A protein surface that mixes exposed aromatic and aliphatic groups with charged side chains poses a double problem: a binder has to cover the greasy parts without leaving polar groups stripped of water and unpaired. The target here was such a surface on a phage portal protein from Bacillus, possibly a single domain of it, and the binder was a 63-residue helical minibinder. All structures and outcomes below were predicted by computer, and none was measured in an experiment.

Target sequence: MRTFYVYDKQTGRYLENVIIFPSYDTKTDNDGNVIEWIPVYKNIPENSTEIPLPQPNWKPVWDGEKWVETITEEELEEINKPQPHKPSEIEKLNALITEMKDKQETLEEENAGLVLSSIKKEMTLELMQEEQSTLVLNLIKGGVL

Starting binder: SYFRELIRLALQIPDPELREMELENILEAFAEVRRQSNEERRRAFERRVYRQMRPHLRALIAQ

Backbone model:
Amino acid sequence: MRTFYVYDKQTGRYLENVIIFPSYDTKTDNDGNVIEWIPVYKNIPENSTEIPLPQPNWKPVWDGEKWVETITEEELEEINKPQPHKPSEIEKLNALITEMKDKQETLEEENAGLVLSSIKKEMTLELMQEEQSTLVLNLIKGGVL
Amino acid sequence: SYFRELIRLALQIPDPELREMELENILEAFAEVRRQSNEERRRAFERRVYRQMRPHLRALIAQ
């Protein structure tokens, strides 16, 4: 899949992310067996780039080549309203935030894997239950039960 | 959840290579959704991903 960062046609201001999933062309052998699935991406937004937003960002604008941050010092000051704090406390809090974000990302990856495994098991159990019901029905038809 | 529904659809793809490619696409898409720190934006993005992927996967199942 591919991710595109959509911007306003007139201003270049960042609007949203778009994910595009492939259509597939096939490559076949002489017997007509598919030997390769070739990803083809369609409907790519015209006003978009694959260049990701810089981090951090507030008011990113696409200039035709790169993302440019356009937030003003006044706007940043309003968001960050200065509070005099001891630097060591801020440094400790930032380190904890970074650690928590890393742990969260790891847990989310593990959870996605567990969800996939759980769904595969559910579908396997459904198939086994269908096979069991078919077996019981065949026994009834055969006069065993 | 949208993630569970999309995985369930992808597992119905007959071709095993295409099925694995689409399972990977679902995982990557939801990794992008999770990178969105704003809860409201994340939920809106998740809904858009689902609306795009559901018909895409159904078309691949029909092949």

Each round edited the template, meaning the best binder so far, and was compared with it. The starting design had no reliably predicted placement on the target.

## Round 1: E22A

E22A, in the binder's second helix, left the ranking about where it was. Removing the carboxylate produced no dependable binding mode, and the edit was dropped.

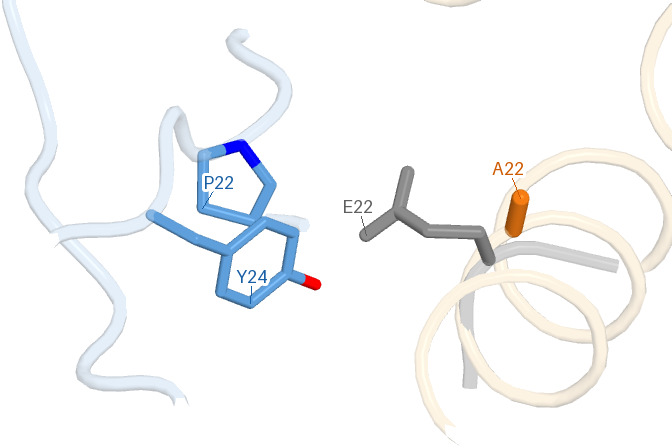
E22A near target P22 and Y24, with the old side chain gray, the new one orange and target residues blue. In every panel, a dashed line is a polar contact in that particular model; the text counts only contacts that most of the models share.

## Round 2: E17D and A29S

E17D with A29S also ranked level with the template. A shorter acid and an added hydroxyl in helix 2 left the placement uncertain, and neither was kept.

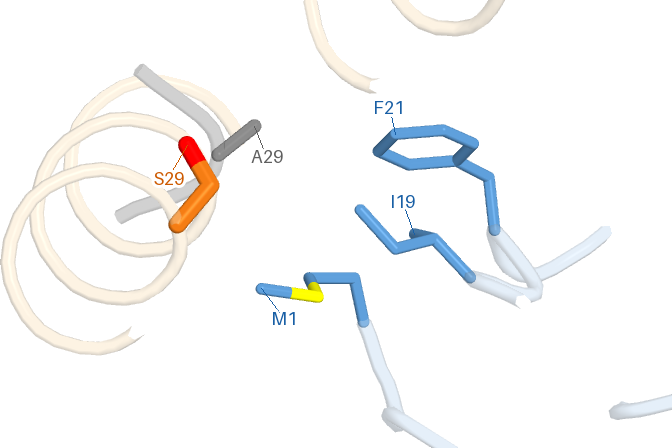
A29S with target M1, I19 and F21.

## Round 3: L18R and E22I

The pair L18R and E22I ranked worse. It made helix 2 more positive and moved a hydrophobic side chain along by one turn, but there were no trustworthy contacts to explain the decline.

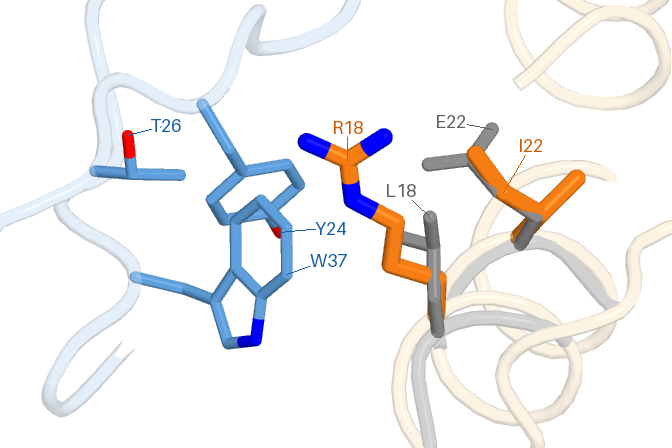
L18R and E22I with target Y24, T26 and W37, the old binder laid onto the new pose.

## Round 4: F3W and H56I

Combining F3W in helix 1 with H56I in helix 3 worsened the ranking. Neither the larger ring nor the branched hydrocarbon settled the binder onto the target.

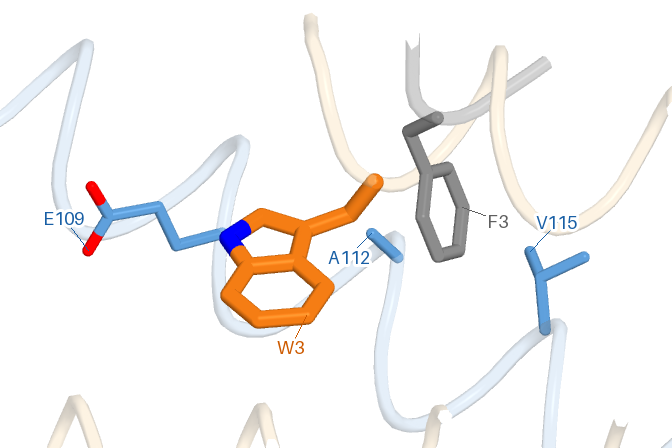
F3W with target E109, A112 and V115.

## Round 5: R4P and H56F

R4P with H56F ranked worse too. Proline may have disturbed the first helix, although the two edits were not separated and the binding mode remained unresolved.

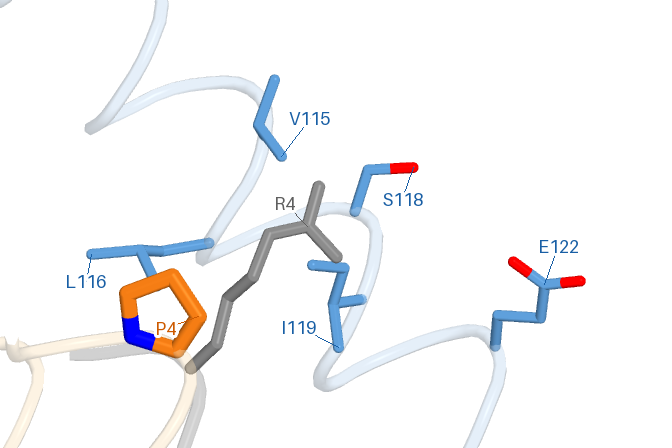
R4P with target V115, L116, S118, I119 and E122.

## Round 6: N25L

On its own, N25L ranked worse. Replacing an amide in helix 2 with a similarly sized hydrocarbon gave no interpretable interface, and the starting design remained the template.

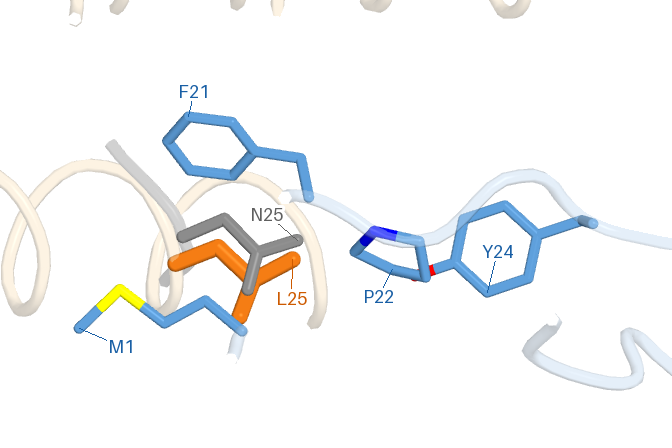
N25L with target M1, F21, P22 and Y24.

## Round 7: L11R and H56R

L11R with H56R ranked better and became the template. The binder now had a credible placement. Its R11, in helix 1, formed a salt bridge with target E122, while its R56 lay against target F21 and hydrogen-bonded to the backbone of target P22.

Arginine can both cover a ring and donate a hydrogen bond, which may have distinguished it from the isoleucine and phenylalanine tried at position 56. Neither edit was isolated, however.

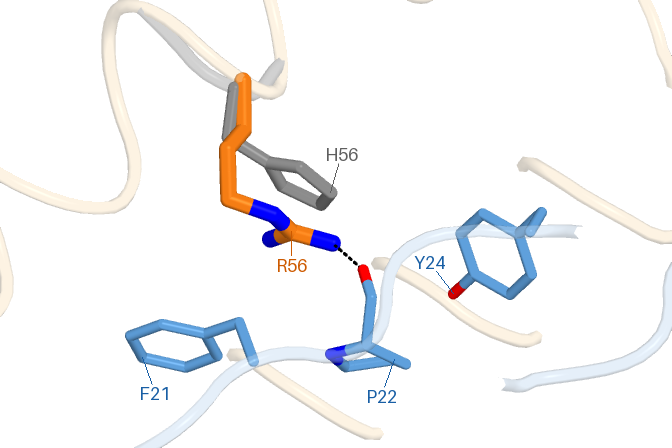
H56R with target F21, P22 and Y24, the old binder laid onto the new pose.

## Round 8: R4M and L27R

R4M and L27R together made little difference to the ranking and were not retained. Binder R4 had only grazed target N111, whereas methionine rested on target A112 and V115. Binder position 27 lost its contact with target L116, but binder I7 picked that residue up. Gains and losses may have cancelled.

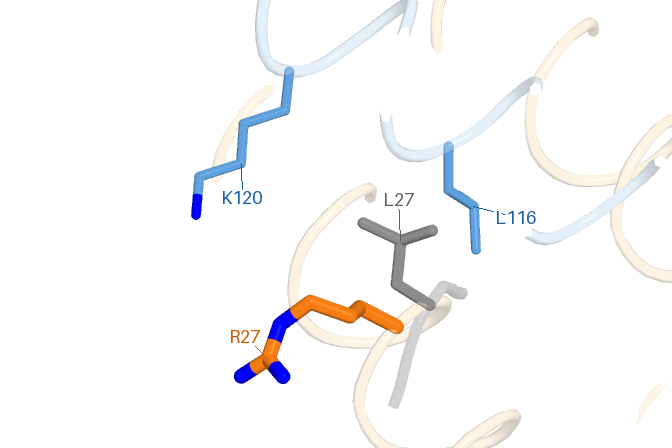
L27R with target L116 and K120.

## Round 9: L60V

L60V, late in helix 3, ranked worse. Leucine had reached target Y24, and the shorter valine made no lasting contact. Binder E22 also lost its hydrogen bond and packing with that tyrosine, suggesting that the trim loosened the surrounding patch.

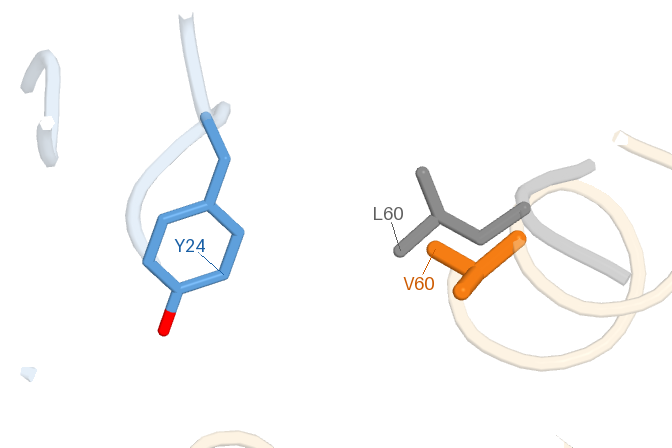
L60V with target Y24.

## Round 10: L27E and A29Y

With L27E and A29Y, the design ranked worse, and its placement became uncertain. Binder L27 had touched target L116, and binder A29 had sat against target F21. Since position 27 had already tolerated a charged residue, crowding by tyrosine at 29 was a plausible cause, though an acid need not behave like arginine.

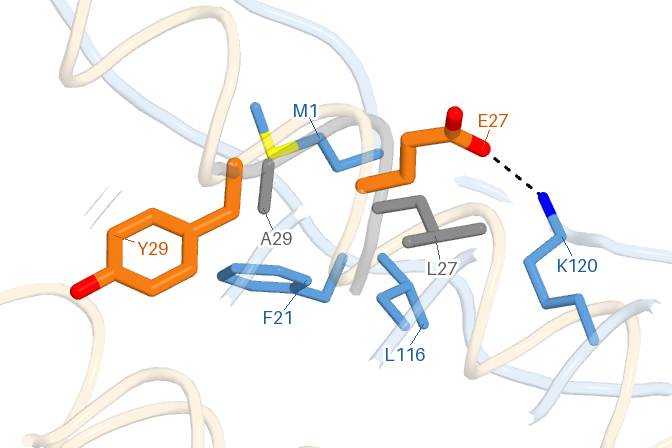
L27E and A29Y with target M1, F21, L116 and K120.

## Round 11: L18F and A29G

L18F plus A29G ranked far worse, leaving no clear binding mode. Binder L18 had nestled against target Y24 and W37, where a rigid ring may have fitted poorly. Glycine removed the methyl facing target F21 and could also have destabilized helix 2.

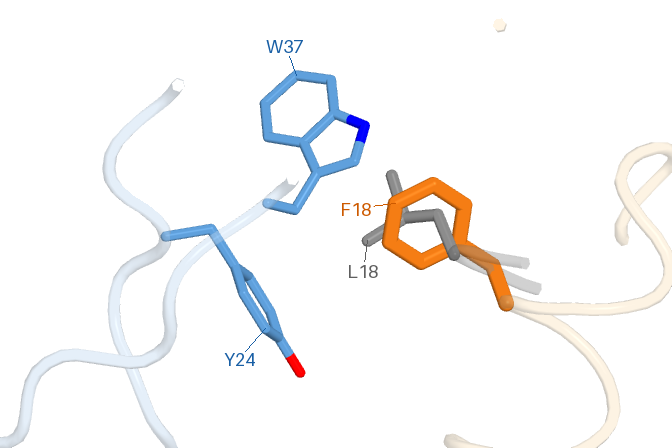
L18F with target Y24 and W37.

## Round 12: E17M and L18D

The ranking was also far worse for E17M with L18D. Both original residues had leaned on target W37, and the variant could not be placed reliably. Aspartate probably suited this aromatic patch badly. Every replacement of binder L18 had accompanied a decline, though always alongside another edit.

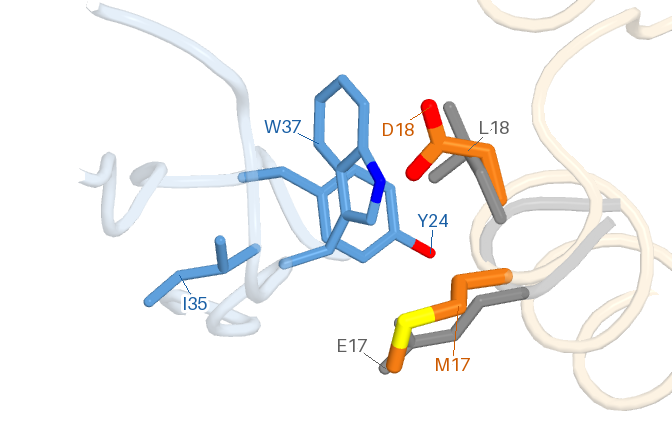
E17M and L18D with target Y24, I35 and W37, the variant laid onto the earlier design's pose.

## Round 13: E32Y and F45N

E32Y with F45N ranked far worse and lost its defined placement. Binder E32 had touched target T3 and hydrogen-bonded to target Y5, while binder F45 had covered target N17 and I19. Losing either the carboxylate or the hydrophobic cover could have undone the fit against these strands.

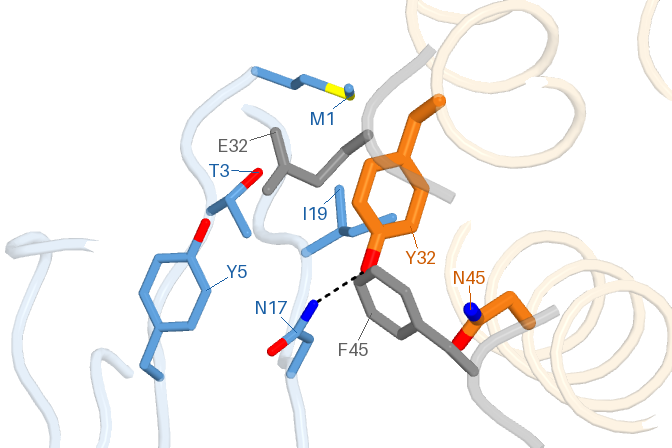
E32Y and F45N with target M1, T3, Y5, N17 and I19.

## Round 14: L27V and E28D

L27V and E28D ranked about even with the template, which stayed unchanged. Valine still met target L116, and aspartate still touched target M1, though without glutamate's hydrogen bond to its backbone. Shorter side chains of similar chemistry seemed adequate here.

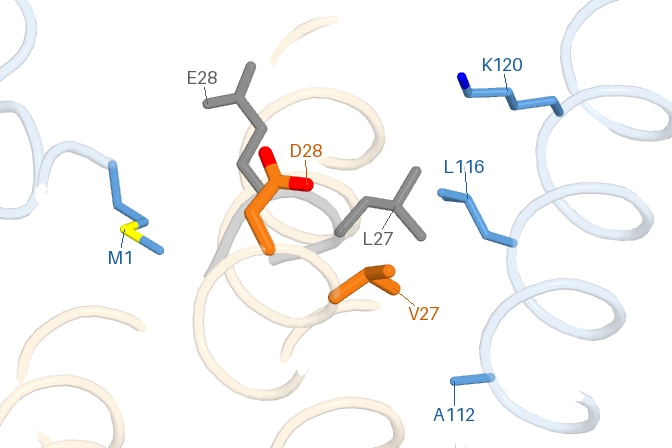
L27V and E28D with target M1, A112, L116 and K120.

## Round 15: N25Y and R48K

N25Y with R48K ranked better, and both were carried forward. Binder N25 had touched target P22 and hydrogen-bonded to target Y24 and the M1 backbone. Tyrosine instead spread across target M1, F21 and P22. A broad ring may suit this patch more than leucine did, although leucine was tried in an earlier template.

Binder K48 kept arginine's hydrogen bond to the target N17 backbone, lost the one to its side chain, and gained a salt bridge with target E16. Either edit could have driven the improvement.

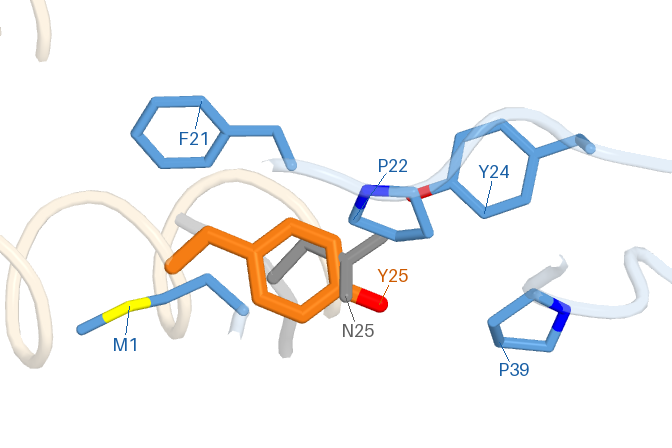
N25Y with target M1, F21, P22, Y24 and P39.

## Round 16: R4N and E22H

R4N and E22H together ranked far worse. Asparagine gave up a salt bridge that binder R4 had acquired with target E108, and histidine lost the hydrogen bond to target Y24. Binder L18 also slipped off target Y24, and binder D15 off target W37, so disruption of that aromatic patch was a likely contributor.

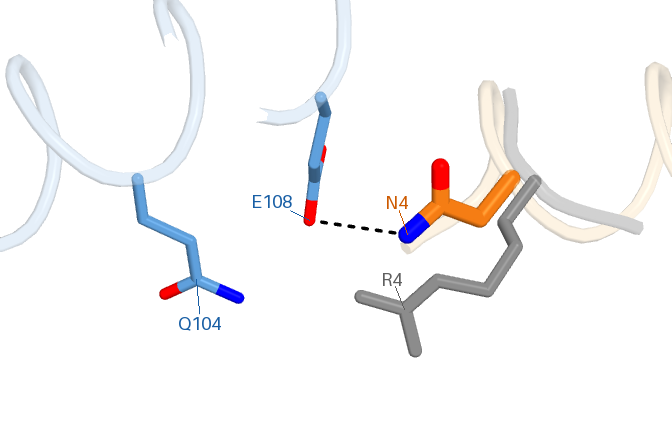
R4N with target Q104 and E108.

## Round 17: F45L

The single edit F45L ranked better and entered the template. Phenylalanine had contacted target N17 and I19, while leucine kept only I19. Unlike the earlier asparagine it preserved hydrophobic cover, but the contacts did not explain its advantage over phenylalanine. Binder R4 lost its salt bridge here too, hinting that this link was dispensable.

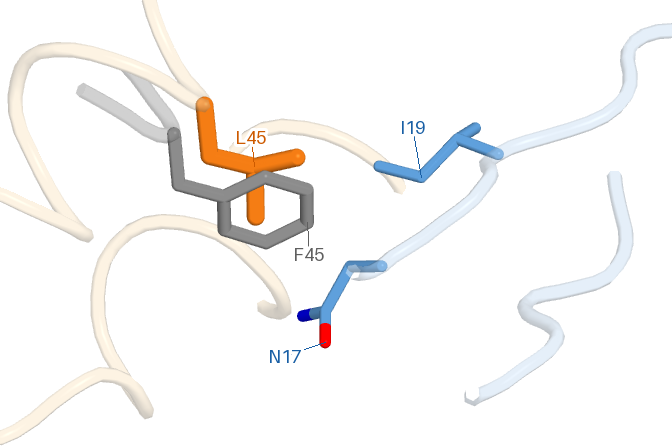
F45L with target N17 and I19.

## Round 18: Q36L and R41W

Q36L with R41W ranked better and was kept. Binder position 36, in a loop, only brushed the target before and after. In helix 3, W41 retained arginine's contact with target Y14 and exchanged a hydrogen bond to target N57 for packing against target P60. The backbone of binder R35 now bonded to target N57. The indole plausibly suited the tyrosine and proline rings, though its effect was not isolated.

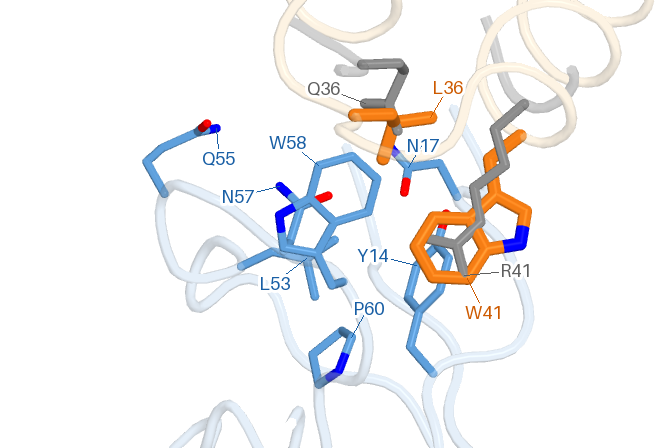
R41W and Q36L with target Y14, N17, L53, Q55, N57, W58 and P60.

## The final design

The best design came from round 18 and carried L11R, N25Y, Q36L, R41W, F45L, R48K and H56R. It ranked far better than the start, with a confidently predicted interface.

Final binder: SYFRELIRLARQIPDPELREMELEYILEAFAEVRRLSNEEWRRALERKVYRQMRPRLRALIAQ

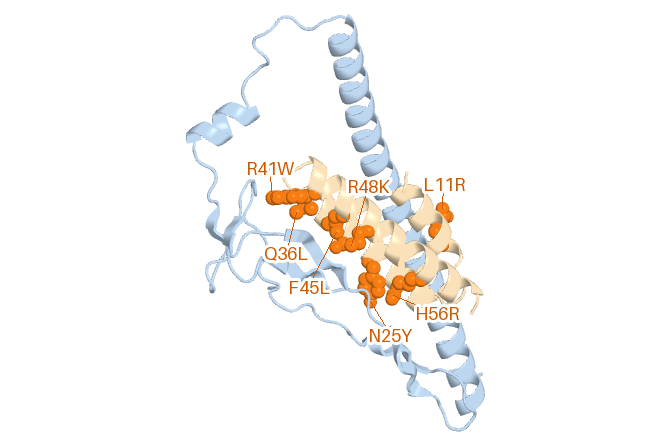
The final complex, with the target pale blue, the binder pale orange and side chains that differ from the start as orange spheres.

## What the target wanted

Along binder helix 2, the predictions favored leucine at 18 against target Y24 and W37, glutamate at 22 bonding to target Y24, and tyrosine at 25 over target M1, F21 and P22. They also favored keeping a small alanine at 29 beside target F21 and glutamate at 32 bonding to target Y5.

Along helix 3, the preferred designs had tryptophan at 41 against target Y14 and P60, leucine at 45 on target I19, lysine at 48 paired with target E16, and arginine at 56 on target F21 and P22.

The predictions argued against charge or an aromatic ring at binder position 18, histidine at 22, glycine or tyrosine at 29, tyrosine at 32, asparagine at 45 and shortening L60. Positions 27 and 28 were more forgiving. Most of these preferences came from paired edits, and only F45L and L60V were tested alone against a well-defined interface.